# Side-chain changes in a minibinder for a Flavobacteriaceae ECF sigma factor

A lysine stood out in the binding site, offering a charge for salt bridges, a hydrocarbon stem for packing and a backbone for hydrogen bonding. It belonged to the target, an RNA polymerase sigma-70 factor of the ECF subfamily from Flavobacteriaceae. All structures and binding outcomes here were predicted by computer, not measured.

Target sequence: MNLKYGDEYDLIIGLNKGDRRAFEILVHKYYTVLYLYALNLTKEKSVAEDLLQDVFLNIWARKGMLNISTSLKSFLYKSIYHEFVNHHRKKKKEMNYLDTLSTTALNAFFQEDTMQLESAIEKMKKEIETLPKKCKEVFILSKREGLTNEEISQYLKISIKTVEGHISNAFKTLREHLKKT

The starting binder, with 64 residues and three helices: DIPFLDVLVLYVIGERYGVSIEELAIIYKRLSKKIDGSDEVTEEKFDEVEEKFKEAVEEFKKNQ

Each design was built from, and compared with, the current lead, initially this starting binder. Every change was made in the binder.

1. When introduced into the binder, glutamate in place of Leu8 and serine in place of Lys61 were predicted to impair binding severely. Leu8, in helix 1, had rested against the target's Met124 and Phe139, whereas Lys61 had no lasting contact. The variant could not be placed reliably, plausibly because a charge had entered a nonpolar patch.

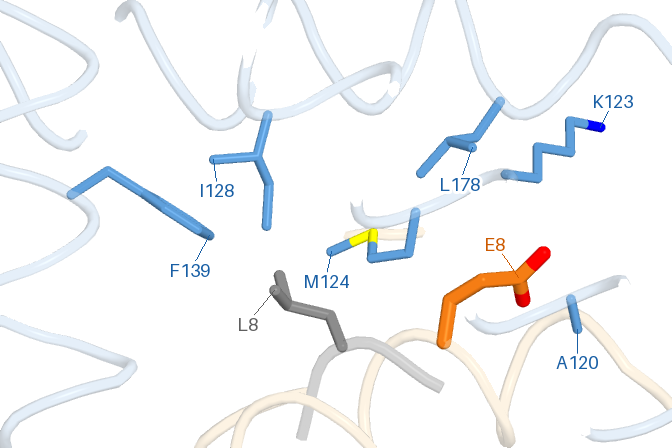
Glutamate in place of Leu8 near target Met124 and Phe139, with the old side chain gray, the new one orange and target residues blue. The close-ups each come from a single predicted structure, whose polar contacts are dashed; a bond that most other predictions lack is treated as absent in the text.

2. With valine in place of Arg16, leucine in place of Tyr17 and valine in place of Glu23, predicted binding was far worse than the current lead's. No dependable pose emerged. Only Arg16 had held a steady contact, a hydrogen bond to the backbone of target Lys143 that a valine side chain cannot make, but the other changes may also have mattered.

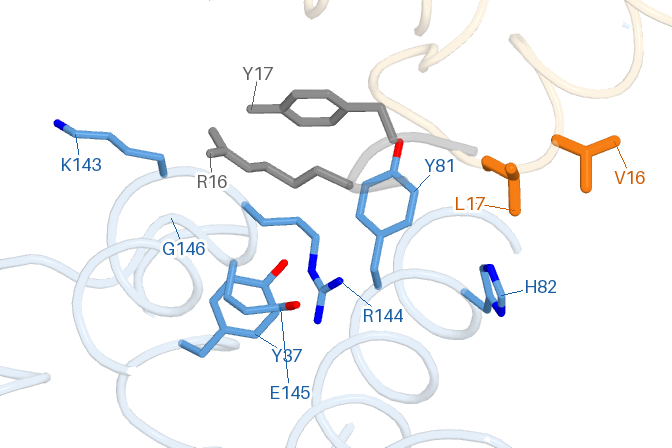
Valine in place of Arg16 and leucine in place of Tyr17, laid onto the earlier pose near target Lys143 and Arg144.

3. The variant with tryptophan in place of Phe4, phenylalanine in place of Val12 and asparagine in place of Gly18 was predicted to outperform the current lead, and replaced it. Val12 had touched only target Arg144; in a shifted pose, Phe12 also reached Ile128, Phe139, Ile140 and Lys143. Trp4 kept the target's Met124 and Leu178, trading Glu127 and Leu174 for Ala120 and Lys123. Loop residue 18 had no steady partner, so fuller packing by helix 1 seemed the likeliest explanation.

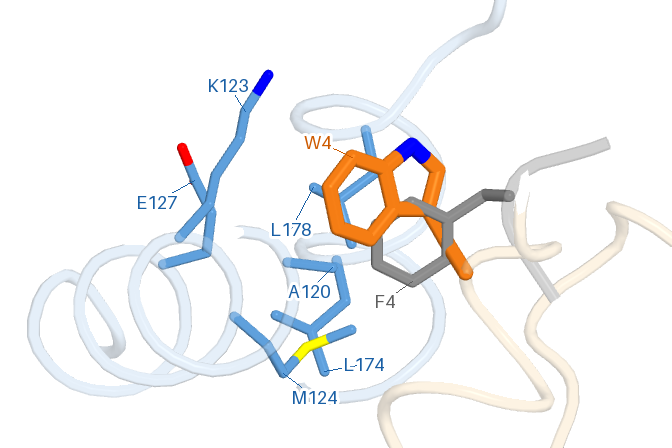
Tryptophan in place of Phe4, with target Ala120, Lys123, Met124 and Leu178.

4. Given tyrosine in place of Phe12 and glutamine in place of Glu15, the binder was expected to be a much looser partner. As the pose shifted, Tyr12 lost target Ile140 but kept the ring's other neighbors, and Gln15 still touched Arg144. Burying a hydroxyl may have been costly, as may removing a negative charge beside that arginine.

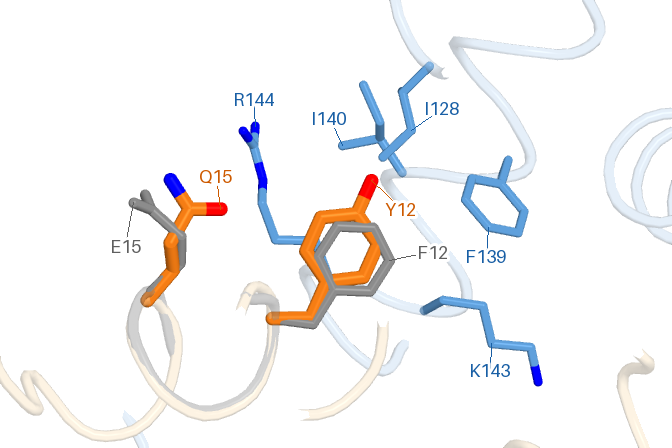
Tyrosine in place of Phe12 and glutamine in place of Glu15 near target Ile140 and Arg144, with the old binder laid onto the new pose.

5. Once introduced, glutamine in place of Arg30 and phenylalanine in place of Val41 improved predicted binding, and both were carried forward. Residue 30 had no steady contact before or after. In the loop preceding helix 3, Phe41 preserved valine's contact with target Phe171 and its backbone hydrogen bond to Arg175, while adding packing against Met124, Leu174, Arg175 and Leu178. The ring probably filled a nonpolar space beyond valine's reach.

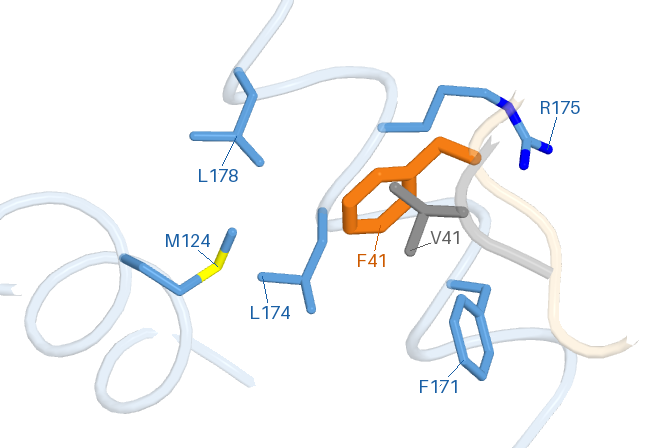
Phenylalanine in place of Val41, among target Met124, Phe171, Leu174, Arg175 and Leu178.

6. Modelled binding with leucine in place of Phe12 and glutamate in place of Phe41 fell far below that of the current lead. Leu12 retained only the target's Lys143 and Arg144, Glu41 found no stable partner, and binder Trp4 slid toward target Leu174 and Arg175. Both aromatic rings went at once, so the cost could not be divided between them.

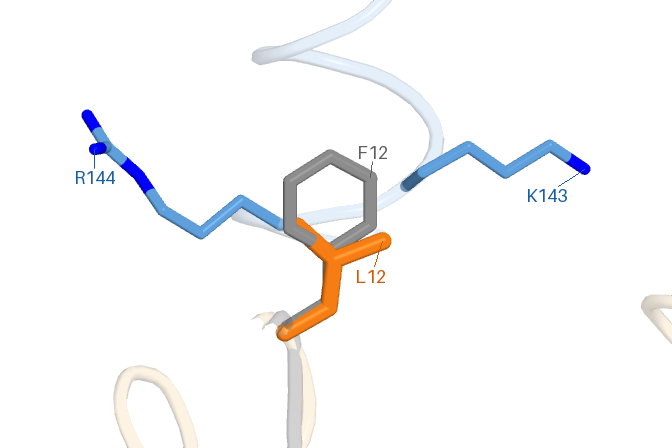
Leucine in place of Phe12 beside target Lys143 and Arg144, with the old binder laid onto the new pose.

7. Against the target, the variant with lysine in place of Ile21 and serine in place of Glu50 was predicted to perform about as well as the current lead, which stayed. Ile21, in helix 2, had met target Thr114, Leu117 and Glu118; lysine met Glu118 and Ile121. Glu50 had only grazed target Lys143. Binder Arg16 also lost its hydrogen bonds, suggesting that they were dispensable here or that lysine near a glutamate compensated.

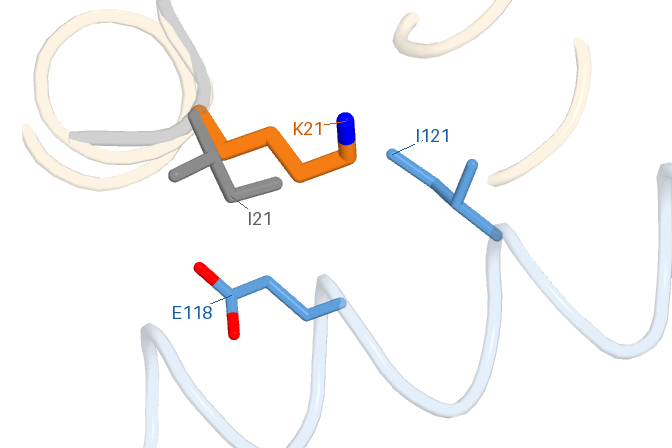
Lysine in place of Ile21 beside target Glu118 and Ile121, with the old binder laid onto the new pose.

8. Engineering in valine in place of Phe12, proline in place of Ile21 and leucine in place of Phe46 gave the target a far looser predicted partner. No convincing pose remained. Both rings had bordered target Lys143, and proline tends to disrupt helices, so lost packing and a distorted helix 2 were both possible causes.

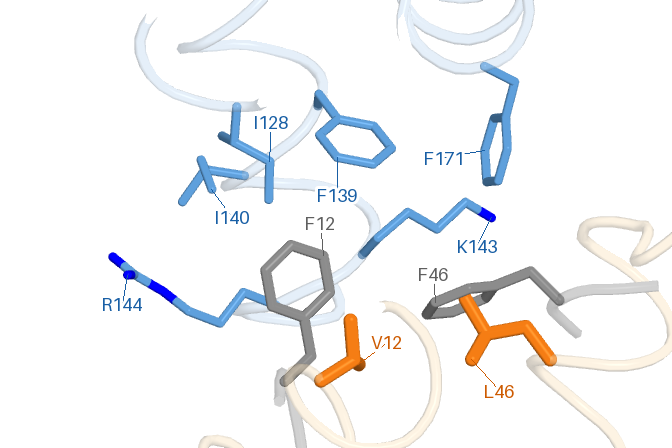
Valine in place of Phe12 and leucine in place of Phe46, laid onto the earlier pose near target Phe139, Lys143 and Phe171.

9. When built into the binder, aspartate in place of Phe41 and tyrosine in place of Asn63 greatly impaired computed binding. The binder adopted a different pose, with Asp41 disengaged and the previously idle Asn63 position now touching target Ile167, Ser168 and Phe171. A short, charged side chain presumably could not hold the loop in its nonpolar site.

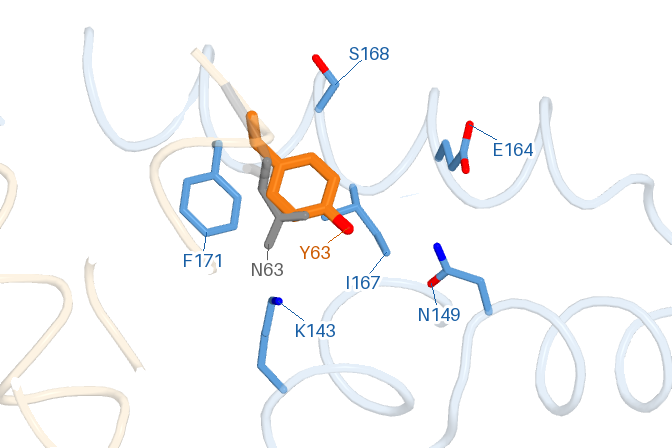
Tyrosine in place of Asn63 near target Ile167, Ser168 and Phe171, with the old binder laid onto the new pose.

10. With asparagine in place of Leu24, methionine in place of Phe46 and aspartate in place of Glu50, predicted binding was much poorer than the current lead's. Met46 still met target Lys143 and Phe171, and positions 24 and 50 lost only glancing contacts. The contacts did not explain so large a drop.

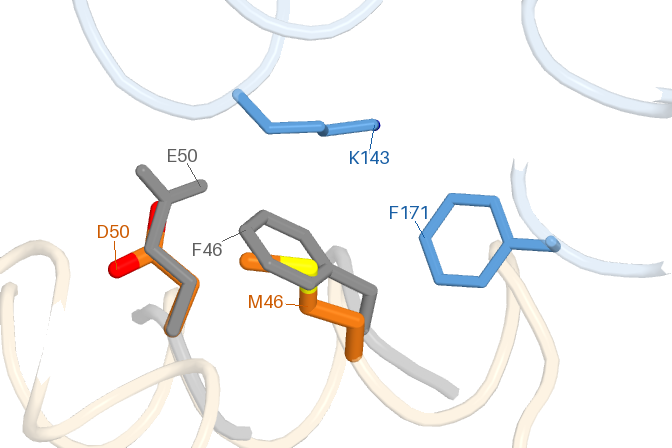
Methionine in place of Phe46 and aspartate in place of Glu50 near target Lys143 and Phe171, with the old binder laid onto the new pose.

11. The variant with phenylalanine in place of Trp4 and valine in place of Phe41 performed worse than the current lead in the prediction. Phe4 returned to its original partners. Val41 held on to target Arg175 but lost Met124, Phe171, Leu174 and Leu178. The larger pair apparently covered this nonpolar surface better.

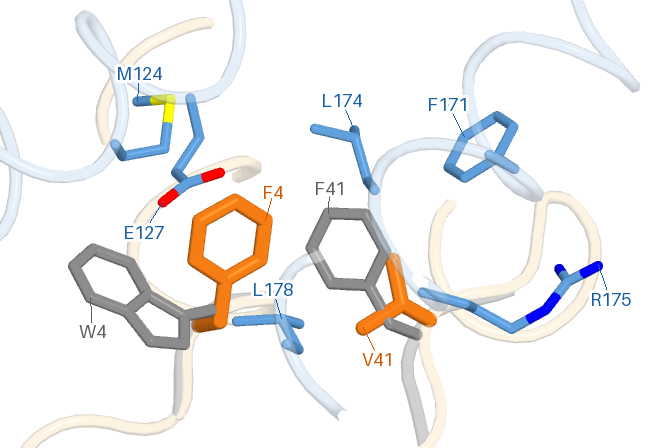
Valine in place of Phe41 and phenylalanine in place of Trp4 near target Met124 and Leu178, with the old binder laid onto the new pose.

12. With leucine in place of both Tyr11 and Phe12, the target was expected to find the binder a much looser partner. Leu11 exchanged target Ile121 and Ile128 for Leu98 and Met124, while Leu12 lost Ile128 and Ile140. Hydrophobicity alone seemed insufficient without the reach of the rings.

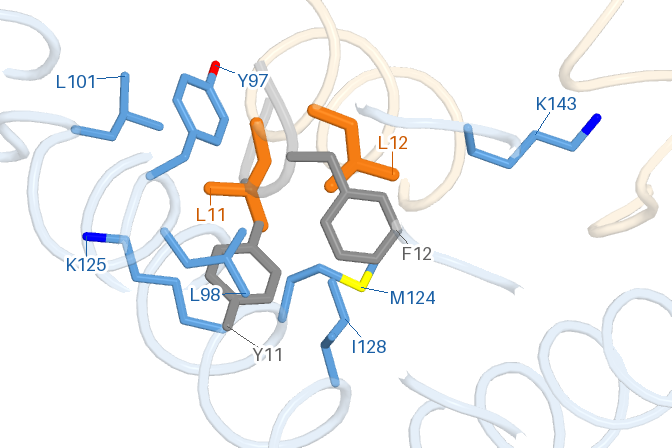
Leucine in place of both Tyr11 and Phe12, with target Leu98, Met124, Ile128 and Lys143.

13. Introduced together, histidine in place of Leu8 and arginine in place of Phe46 sharply weakened predicted binding. The binder had no trustworthy placement. Histidine brought polarity to a position that had faced target Met124 and Phe139, and arginine brought positive charge to one beside Lys143; either could have been responsible.

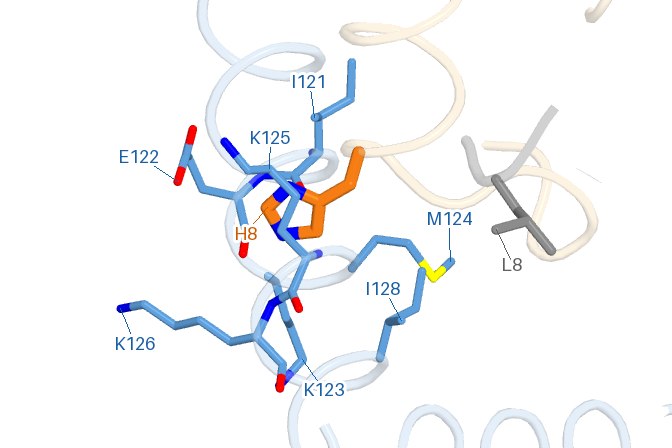
Histidine in place of Leu8, laid onto the earlier pose near target Met124 and Ile128.

14. Computed binding with leucine in place of Phe46 and tryptophan in place of Phe60 was far worse than that of the current lead. The pose shifted, yet Leu46 kept target Lys143 and Phe171, and residue 60 had no steady contact either way. The contacts left this unexplained, though helix 3 may have fitted less well against the target or the binder's own core.

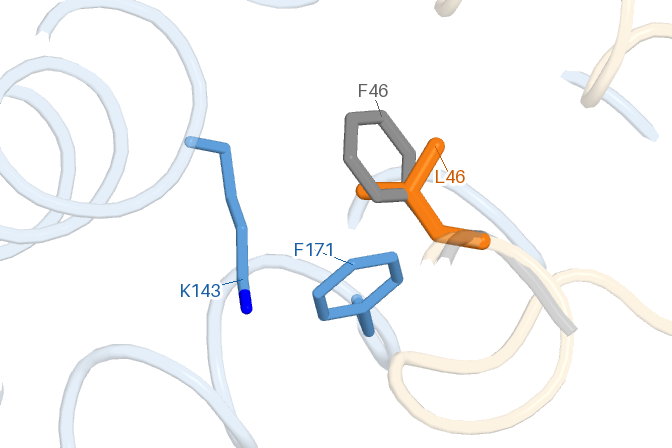
Leucine in place of Phe46 beside target Lys143 and Phe171, with the old binder laid onto the new pose.

15. The variant with lysine in place of Leu10 and aspartate in place of Phe12 was predicted to fare far worse than the current lead. It yielded no reliable pose. Leu10 had covered target Leu117, and Phe12 the patch around Ile128 and Phe139, where charged groups would probably shed water with little in return.

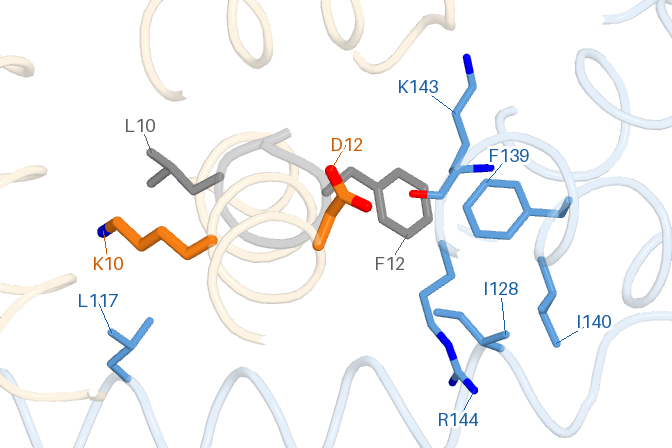
Aspartate in place of Phe12 and lysine in place of Leu10, with target Leu117, Ile128 and Phe139.

16. Leucine in place of both Ile35 and Ala56 made the binder a tighter predicted partner, and this design became the current lead. Neither the loop position nor the helix 3 position steadily touched the target, before or after. The pose shifted and binder Lys29 gained packing against target Phe109, so the benefit was presumably indirect, perhaps through the binder's internal packing.

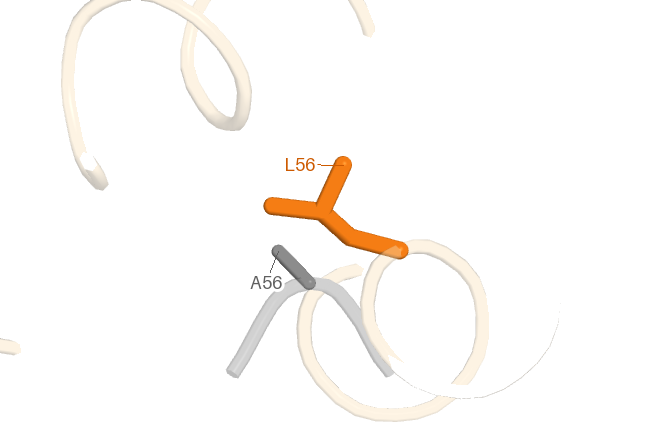
Leucine in place of Ala56, with the old binder laid onto the new pose and no target residue near enough to draw.

17. When put back into the binder, valine in place of both Phe12 and Phe41 impaired predicted binding. Val12 merely brushed target Lys143 and Arg144, and Val41 lost Met124, Leu174 and Leu178. The drop was milder than in design 6, perhaps because Val41, unlike glutamate, stayed against Phe171 and kept the backbone hydrogen bond to Arg175.

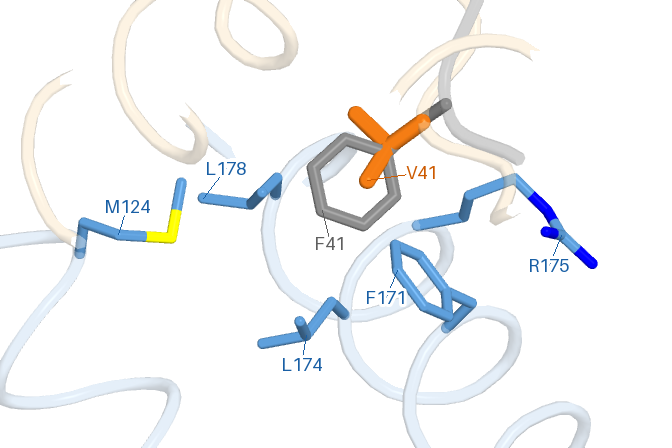
Valine in place of Phe41, with target Met124, Phe171, Leu174, Arg175 and Leu178.

Design 16 was the best overall, with predicted binding far better than the starting binder's. It carried Trp4, Phe12, Asn18, Gln30, Leu35, Phe41 and Leu56.

Final sequence: DIPWLDVLVLYFIGERYNVSIEELAIIYKQLSKKLDGSDEFTEEKFDEVEEKFKELVEEFKKNQ

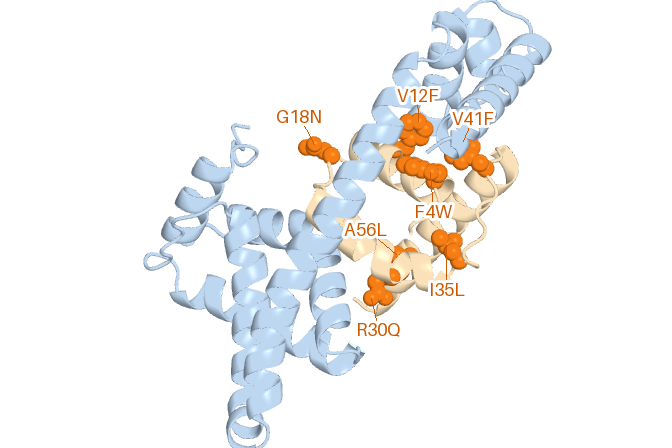
The whole final complex, with the target pale blue, the binder pale orange and side chains that differ from the start as orange spheres.

The predictions favored large aromatic side chains over the target's nonpolar surface. Binder Phe12 lay among target Ile128, Phe139, Ile140, Lys143 and Arg144, while binder Trp4 and Phe41 shared target Met124 and Leu178, with Phe41 also hydrogen bonding through its backbone to Arg175. The better designs kept nonpolar Leu8 and Leu10 and aromatic Tyr11 and Phe46. In the final model, binder Glu43 and Asp47 formed salt bridges with target Lys143, as did binder Glu15 with target Arg144.

The predictions disfavored designs with polar or charged residues at binder position 8, acids at 12 or 41, smaller side chains at 12, 41 or 46, or tyrosine at 12. Positions 21 and 50 tolerated lysine and serine together, and leucines at 35 and 56 appeared to help from outside the interface. Because every design combined changes, these preferences for individual positions remained inferences.